# Substitutions in an antibody Fv modelled against a bacterial phosphoesterase

The target is a bacterial phosphoesterase: MRVAVFSDTHDRFPLGLAERFSVGSADEIWHLGDVCEPSGLVEFEQLGVPLRVVQGNCDWDVRWPLSLTLERAGLRFYLTHIPPSPSEVRRDVHAVLHGHTHQPRDEMIGGLRWLNPGSASQPRGGSRAGFAWLEVEGGRLTRWERVLI

The starting Fv, numbered sequentially along each chain, is: VH: DVQLQESGPSLVKPSQTLSLTCSVTGDTEESGNWSWIRKFPGNRLEYMGYVNDFGKSFYNPSLKSRISITRDTSKNQYYLDLNSVTTEDTATYYCANLSEDYWGQGTLVTVSA VL: DIVLTQSPATLSVTPGNSVSLSCRASQSVKSGVHWYQQKSHESPRLLIKYASVRVSGIPSRFRGRGRGTRFRLSINSVETEDFGMYFCQQSYKKSLTFGGGTKLEIK

Modelled complex:
């Protein structure tokens, strides 16, 4: 299965990004917070695949959860906006996905993978705007590939 | 697919505690806020509150002194306790996850002497 | 609490005609209004989220619009299956509230 992962759009959704997710055959879309105005998600909602959103700092829609724990292809993913400390993460989690910093991240800490797609619109730390493809199959995370916008 | 089902008594006496269980089954993702909503005679809906996956709750201020919403993650269930009920608490009670639009079938609870 | 005022309370319509249902918030809720349908003996069903986004599987005759304090649900060419209760609901604050409902009934 293939997931499009993006974050920290801050009311500045890149033109044509939903079409790129569709052409790229996204099976799901994960937004890791700081949408701000929910109307920016309309074109992503209309793609007809699941859209999962966690609440970030500028988000006002209280229907979005602060975090999600998702199981896909035998892996457990913890989605949140502000990265937790490693001691706060359940030991049965295989990867933490987060936003907030606006900087890409892919590192292993204590056997746990920490992933951030960076900001889709307001990158920091010299990074460029982007999103990521996440692929999973048969109990394995087979792809984490950041894509520039 | 996720299924929610309410269970509990259909009749409760005034001044007692109304206790309901919501059982969550199906291809569930551990996520979000698990809510209770009730519909009064006359079709008025009232949001009662939620419990989240971390055990934190939010309660409608109008019910705050009487309501408790809790979860047992090992049983994939969550619960409503409403203390000191009156006949005005007669309603159909729903459990729901509003972000995913999952609703139970609803259970009618009558509060009567 | 944010009060949602729905009007009219009852709307009688002949199938094939179009209707518009109103929801007014006591303060701005930005785009945070959602529309539910509830038929007799059924649970509520989400039709429109965030004022204007149809949920997957909802017929195109349902259309929502609005922002701030004023919201509308339009149903073009009402079908017999559309009769029932319609509720708006805000998610701008944790104390979620529903409107009083509009009953859509056959004329």
């Amino acid at each position: 299965m293939r997931v499009a992962v993006f974050s920290d759009t801050h009311d500045r959704f890149p033109l044509g990004l939903a079409e790129r997710f569709s052409v790229g055959s996204a099976d799901e879309i994960w937004h890791l917070g700081d949408v701000c105005e929910p109307s920016g998600l309309v074109e992503f909602e209309q793609l007809g695949v699941p859209l999962r959103v966690v609440q970030g700092n500028c988000d006002w829609d209280v229907r979005w959860p602060l975090s999600l724990t998702l199981e896909r292809a035998g892996l457990r993913f913890y989605l949140t906006h502000i990265p937790p400390s490693p001691s706060e993460v359940r030991r049965d989690v295989h990867a933490v996905l987060h936003g907030h910093t606006h900087q890409p991240r892919d590192e292993m800490i204590g056997g746990l993978r920490w992933l951030n797609p960076g900001s889709a619109s307001q990158p920091r730390g010299g990074s460029r705007a982007g999103f990521a493809w996440l692929e999973v199959e048969g109990g394995r995370l087979t792809r984490w590939e950041r894509v520039l916008i | 697919d996720v299924q929610l089902q309410e269970s509990g008594p259909s009749l409760v006496k005034p001044s007692q505690t109304l206790s309901l269980t919501c059982s969550v089954t199906g291809d569930t993702e551990e996520s979000g806020n698990w809510s209770w909503i009730r519909k009064f005679p006359g079709n008025r809906l009232e949001y009662m509150g939620y419990v989240n996956d971390f055990g934190k709750s939010f309660y409608n201020p109008s019910l705050k002194s009487r309501i408790s919403i809790t979860r047992d993650t090992s049983k994939n269930q969550y619960y409503l306790d409403l203390n000191s009920v009156t006949t005005e608490d007669t309603a159909t009670y729903y459990c729901a996850n509003l972000s995913e639009d999952y609703w139970g079938q609803g259970t009618l609870v009558t509060v009567s002497a | 609490d944010i009060v949602l005022t729905q009007s009219p309370a009852t709307l009688s319509v002949t199938p094939g005609n179009s209707v518009s249902l109103s929801c007014r918030a006591s303060q701005s809720v930005k785009s945070g209004v959602h529309w539910y349908q509830q038929k007799s003996h059924e649970s509520p069903r989400l039709l429109i989220k965030y004022a204007s986004v149809r949920v997957s599987g909802i017929p195109s005759r349902f259309r929502g619009r609005g922002r701030g304090t004023r919201f509308r649900l339009s149903i073009n060419s009402v079908e017999t299956e559309d009769f029932g209760m319609y509720f708006c609901q805000q998610s701008y604050k944790k104390s979620l509230t529903f409107g009083g409902g509009t009953k859509l009934e056959i004329k």

All structures and binding changes come from computational prediction, not from laboratory measurement.

## 1. VH p.Ser31Gln

Predicted affinity is much lower with VH p.Ser31Gln. In the parent sequence, this CDR-H1 serine rests against Leu68 in a target strand. With glutamine, the complex cannot be modelled reliably, which suggests that a longer side chain fits poorly here.

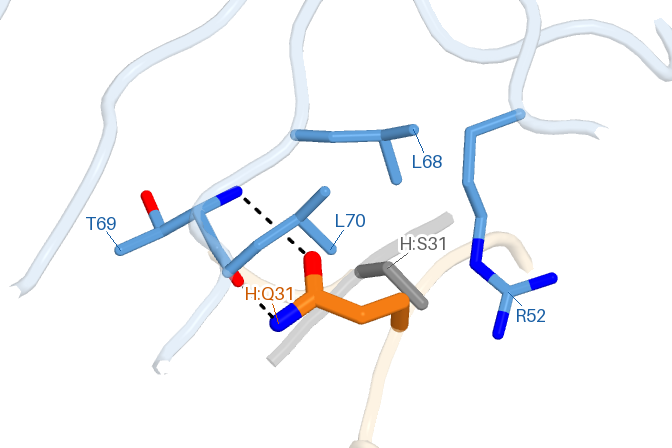
VH p.Ser31Gln near target Arg52, Leu68, Thr69 and Leu70, with the old side chain gray, the new one orange and target residues blue. In every panel, a dashed line is a polar contact in that particular model; the discussion ignores those that don't recur across predictions.

## 2. VH p.Ser31Arg and VL p.Ser31Leu/p.Ser91Ala

Together, VH p.Ser31Arg and VL p.Ser31Leu/p.Ser91Ala are predicted to diminish binding sharply. Arginine again lengthens the side chain beside target Leu68. The VL substitutions remove hydroxyls from Ser31 (CDR-L1) and Ser91 (CDR-L3), which hydrogen-bond to target Glu37 and Asp61, respectively. No dependable pose emerges, and the individual effects cannot be separated.

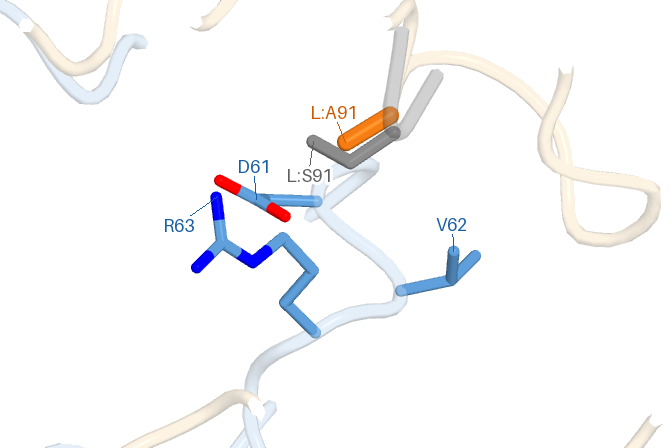
VL p.Ser91Ala, overlaid on the parent pose, with target Asp61, Val62 and Arg63.

## 3. VL p.Gly32Glu

VL p.Gly32Glu is computed to be strongly unfavorable. The CDR-L1 glycine only grazes target Trp60, and the glutamate design has no well-defined binding mode. Crowding is a plausible cause, perhaps compounded by placing a negative charge near target Asp61.

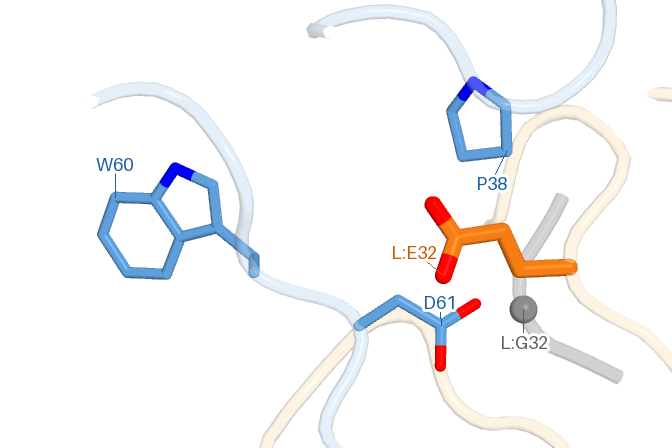
VL p.Gly32Glu with target Pro38, Trp60 and Asp61.

## 4. VH p.Gly32Arg

Predicted binding is essentially unchanged by VH p.Gly32Arg. This CDR-H1 glycine lightly brushes target Pro65, Ser67 and Leu68, whereas arginine forms no persistent contact. The side chain appears to be accommodated without contributing, and the parent sequence is kept.

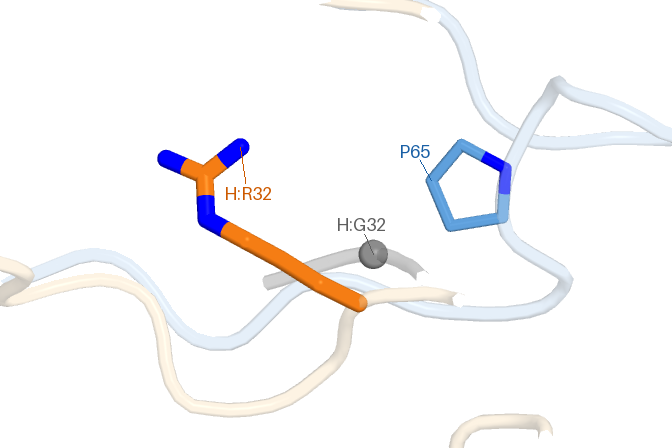
VH p.Gly32Arg beside target Pro65.

## 5. VL p.Ser31Tyr/p.Gln89Ala/p.Ser91Asp

With VL p.Ser31Tyr/p.Gln89Ala/p.Ser91Asp, predicted affinity is lower. In the parent sequence, VL Ser31 and Ser91 hydrogen-bond to target Glu37 and Asp61, while VL Gln89 in CDR-L3 has only marginal contact with target Arg63. The new pose is uncertain. Aspartate could repel target Asp61, although either of the other substitutions may also contribute.

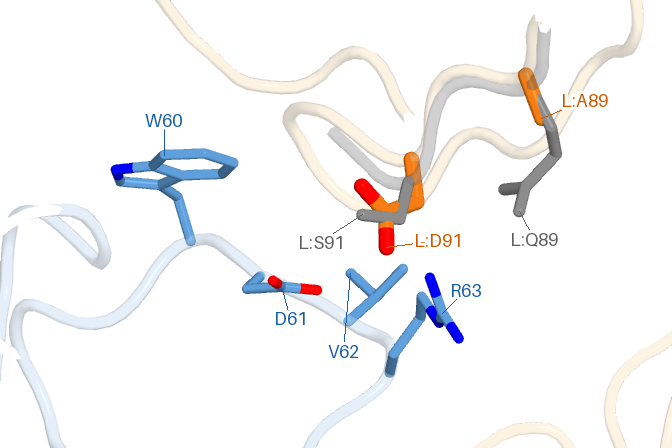
VL p.Gln89Ala/p.Ser91Asp, overlaid on the parent pose, with target Trp60, Asp61, Val62 and Arg63.

## 6. VL p.Gly32Arg

Predicted binding is greatly reduced by VL p.Gly32Arg. Arginine might seem suited to the nearby target Glu37 and Asp61, but replacing the glycine beside target Trp60 yields no reliable complex. Both charges are now disfavored here, pointing to limited space or a need for glycine's backbone flexibility.

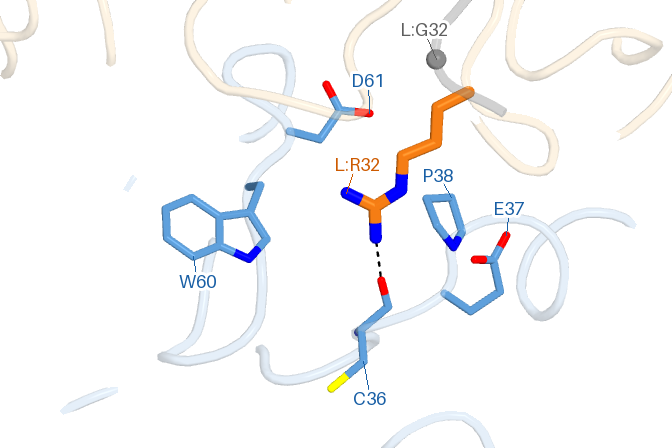
VL p.Gly32Arg with target Glu37, Pro38, Trp60 and Asp61.

## 7. VH p.Leu98Gly and VL p.Ser91Thr/p.Leu96Phe

The combination of VH p.Leu98Gly and VL p.Ser91Thr/p.Leu96Phe is computed to be unfavorable. All three parent residues face one target loop. VH Leu98 in CDR-H3 hydrogen-bonds through its backbone to target Arg63, VL Ser91 engages Asp61 through Arg63, and VL Leu96 in CDR-L3 skims Val62. Removing one side chain and enlarging two may spoil this fit, but the pose is too uncertain to show how.

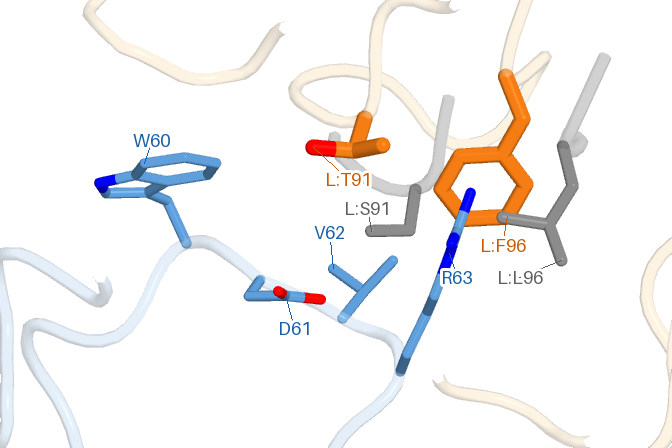
VL p.Ser91Thr/p.Leu96Phe with target Trp60, Asp61, Val62 and Arg63.

## 8. VH p.Glu30Ile and VL p.Ser31Thr/p.Tyr50Asp

Predicted affinity falls steeply with VH p.Glu30Ile and VL p.Ser31Thr/p.Tyr50Asp. Isoleucine cannot reproduce the salt bridge from VH Glu30 in CDR-H1 to target Arg90, while threonine retains a hydroxyl near target Glu37. VL Tyr50 in CDR-L2 packs against target Pro38, Asp61 and Trp64 and hydrogen-bonds to the latter two. Exchanging that ring for a charge on an already acidic surface is probably costly, though the design has no trustworthy pose and does not isolate this effect.

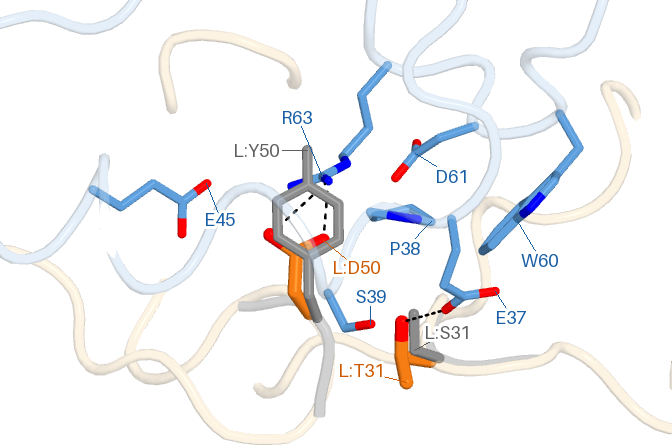
VL p.Ser31Thr/p.Tyr50Asp with target Glu37, Pro38, Trp60, Asp61 and Arg63.

## 9. VL p.Tyr92Lys

VL p.Tyr92Lys leaves predicted binding about the same. Both tyrosine and lysine at this CDR-L3 position lie against target Trp60. Lysine's aliphatic stem can plausibly stand in for the ring, so aromaticity seems dispensable. The substitution is not carried forward.

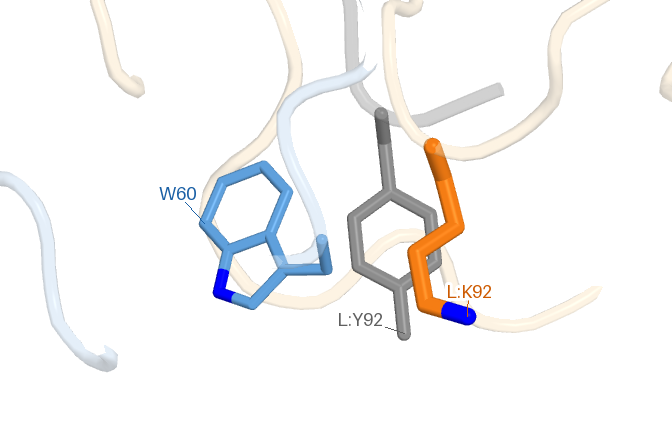
VL p.Tyr92Lys beside target Trp60.

## 10. VL p.Ser91Arg

On its own, VL p.Ser91Arg is predicted to diminish binding severely. The serine hydrogen-bonds to target Asp61, forms a backbone-to-backbone hydrogen bond with Val62 and packs against Arg63. Arginine gives no convincing pose. Given the earlier alanine, aspartate and threonine designs, the site appears to suit a very small hydroxyl-bearing residue.

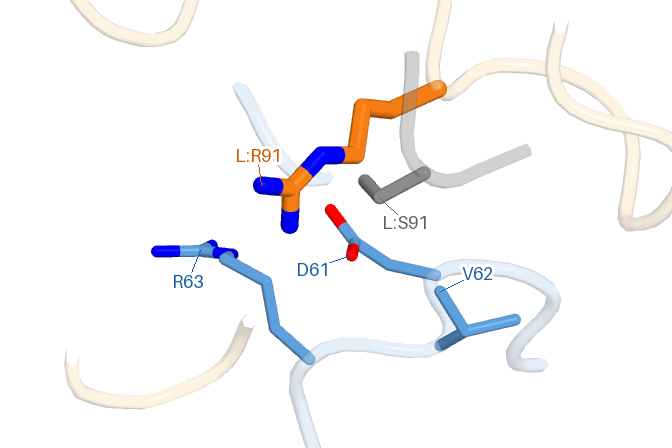
VL p.Ser91Arg with target Asp61, Val62 and Arg63.

## 11. VH p.Phe54Tyr

Predicted affinity is much higher with VH p.Phe54Tyr, and this design becomes the parent sequence. The CDR-H2 phenylalanine packs against target Tyr78, whereas tyrosine only brushes Tyr78 and Ser67. Neighboring VH Asp53 gains a hydrogen bond to the target Thr69 backbone, and VL His34 loses one to target Arg63. A more polar residue may help the loop settle against the strand, although these contacts do not fully explain so large a gain.

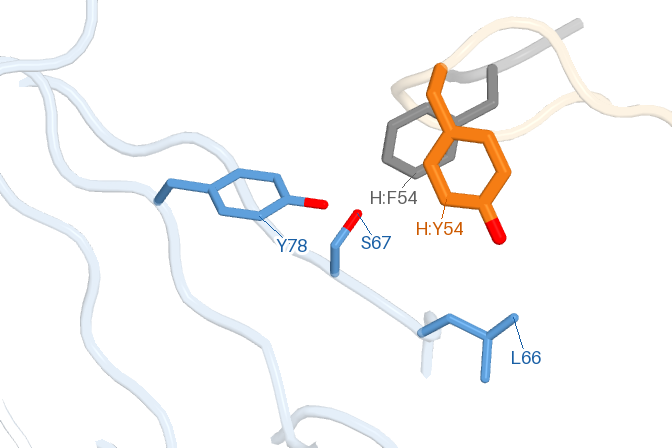
VH p.Phe54Tyr with target Leu66, Ser67 and Tyr78.

## 12. VL p.Gly32Trp

VL p.Gly32Trp is computed to be highly unfavorable. Tryptophan packs against target Pro38, Asp61 and Trp64, but the Fv shifts. VH Ser31 and Asp53 lose their hydrogen bonds to the target Thr69 backbone, and VL Lys30 moves from target Trp60 to Glu37. New contacts from VH Tyr50 to target Val62 and from the VH Leu98 backbone to target Arg63 do not compensate. As with glutamate and arginine, added bulk seems incompatible with the parent arrangement.

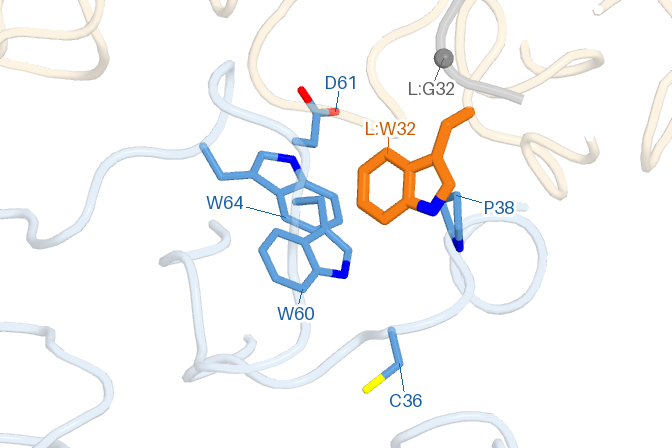
VL p.Gly32Trp with target Pro38, Trp60, Asp61 and Trp64.

## 13. VH p.Tyr54Asn

Predicted binding is improved by VH p.Tyr54Asn, which is carried forward. A hydrogen bond to target Ser67 replaces tyrosine's glancing contacts with Ser67 and Tyr78. The progression from phenylalanine through tyrosine to asparagine suggests that polarity matters more here than aromatic packing.

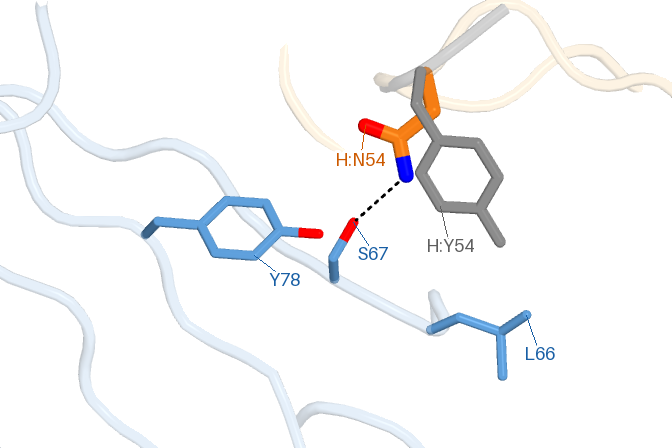
VH p.Tyr54Asn with target Leu66, Ser67 and Tyr78.

## 14. VH p.Glu29Leu/p.Glu30Asp/p.Ser99Ala

VH p.Glu29Leu/p.Glu30Asp/p.Ser99Ala is predicted to boost binding, and all three substitutions enter the parent sequence. In CDR-H1, Leu29 gives up glutamate's salt bridge to target Arg72 and makes no lasting contact. VH Glu30 has no stable partner in the preceding parent, whereas Asp30 forms a salt bridge with target Arg90 and a backbone-to-backbone hydrogen bond with Thr69. In CDR-H3, Ala99 packs against target Arg63 as serine does.

Nearby, VH Asp27 gains a salt bridge to target Arg52, and the VH Ser31 backbone hydrogen-bonds to the same residue. VH Asp53 gains packing against target Ser67, while both it and VH Ser31 lose their bonds to the target Thr69 backbone. A reseated CDR-H1 may explain the gain, but no single substitution can be credited.

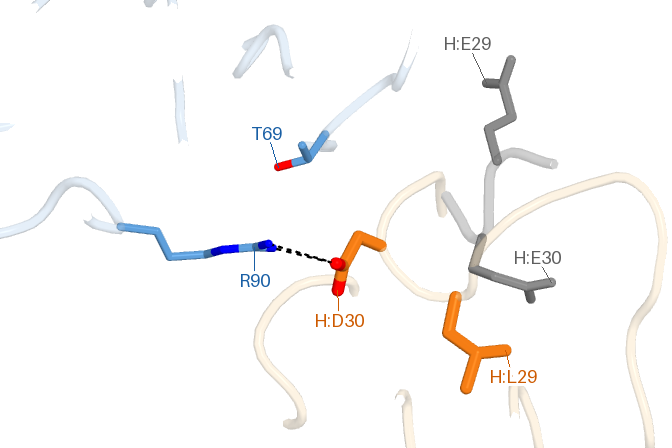
VH p.Glu29Leu/p.Glu30Asp with target Thr69 and Arg90, the earlier binder overlaid on the new pose.

## 15. VH p.Ala99Asp and VL p.Lys30Phe/p.Tyr92Glu

With VH p.Ala99Asp and VL p.Lys30Phe/p.Tyr92Glu, predicted binding is substantially reduced. In the parent sequence, VH Ala99 rests against target Arg63, and VL Lys30 and Tyr92 both contact target Trp60. The new complex is poorly defined. Adding two acids and removing a lysine may be unsuitable around a loop containing target Asp61, but the cause remains unresolved.

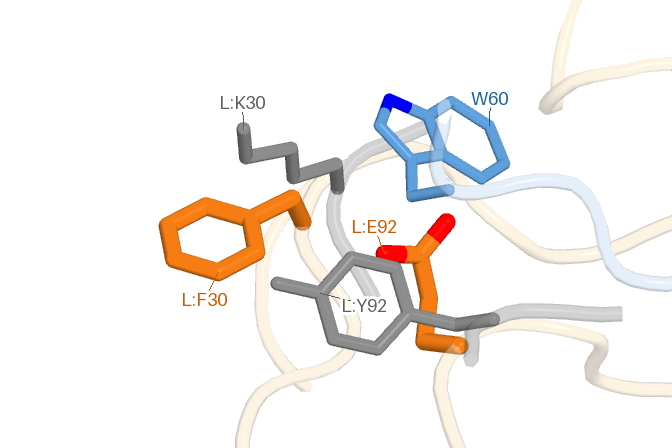
VL p.Lys30Phe/p.Tyr92Glu, overlaid on the parent pose, with target Trp60.

## 16. VH p.Leu98Glu

Predicted affinity is lower with VH p.Leu98Glu. Leucine packs against target Arg63, whereas glutamate finds no stable partner despite its complementary charge. VH Asn33 and Tyr50 gain hydrogen bonds to the backbone of target Arg63 and Val62, respectively, and VL His34 gains one to Arg63. However, VH Asp27 loses its salt bridge to target Arg52, and VH Asp30 loses its links to target Thr69 and Arg90. Leucine's nonpolar packing may therefore help hold the wider interface in place.

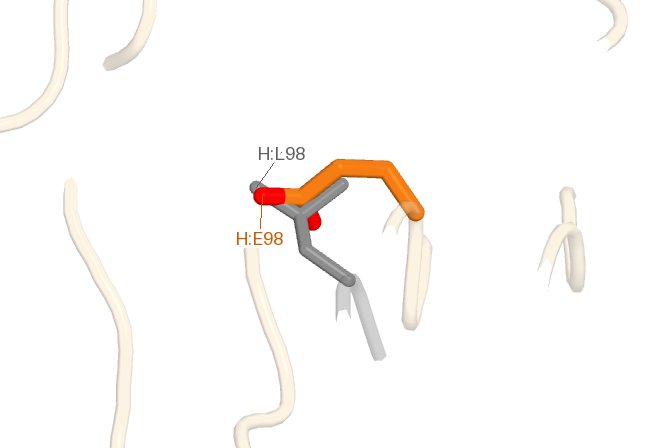
VH p.Leu98Glu, with the earlier binder overlaid on the new pose.

## Final design and target preferences

The best design is design 14, which differs from the start by VH p.Glu29Leu/p.Glu30Asp/p.Phe54Asn/p.Ser99Ala. Its predicted affinity is much higher than that of the starting Fv, and its interface is modelled with confidence.

Its sequence is: VH: DVQLQESGPSLVKPSQTLSLTCSVTGDTLDSGNWSWIRKFPGNRLEYMGYVNDNGKSFYNPSLKSRISITRDTSKNQYYLDLNSVTTEDTATYYCANLAEDYWGQGTLVTVSA VL: DIVLTQSPATLSVTPGNSVSLSCRASQSVKSGVHWYQQKSHESPRLLIKYASVRVSGIPSRFRGRGRGTRFRLSINSVETEDFGMYFCQQSYKKSLTFGGGTKLEIK

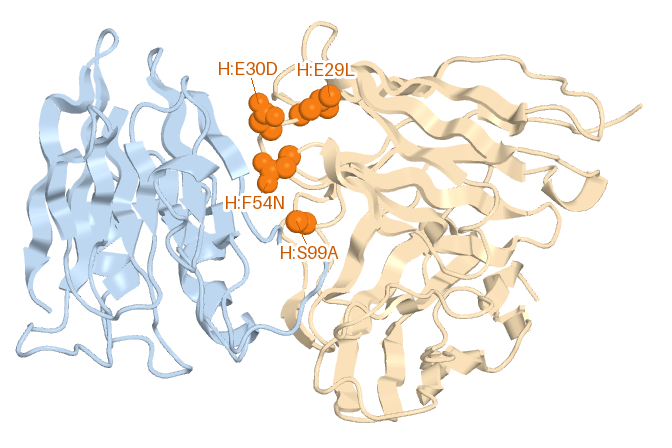
The final complex, with the target pale blue, the binder pale orange and side chains that differ from the start shown as orange spheres.

Around the target loop from Trp60 to Trp64, the predictions favor keeping the original VL: glycine at position 32, serine at 91 and tyrosine at 50, the last supported only by its contacts and one combined design. Target Trp60 accepts packing from either tyrosine or lysine at VL 92, and target Arg63 is well served by nonpolar VH Leu98 and Ala99.

The surrounding contacts are mostly polar. Acidic VH Asp27 and Glu100 pair with target Arg52, and VH Asp30 with Arg90. VL Ser31 and framework Arg67 engage target Glu37, while VL framework Lys49 pairs with Glu45. Near target Ser67, a compact polar residue is preferred at VH 54, although VH Asp53 supplies the hydrogen bond to that serine in the final model.

The predictions argue against longer side chains at VH 31, bulk at VL 32 or VL 91, and glutamate at VH 98. Added packing or a complementary charge is not favored when it displaces contacts elsewhere.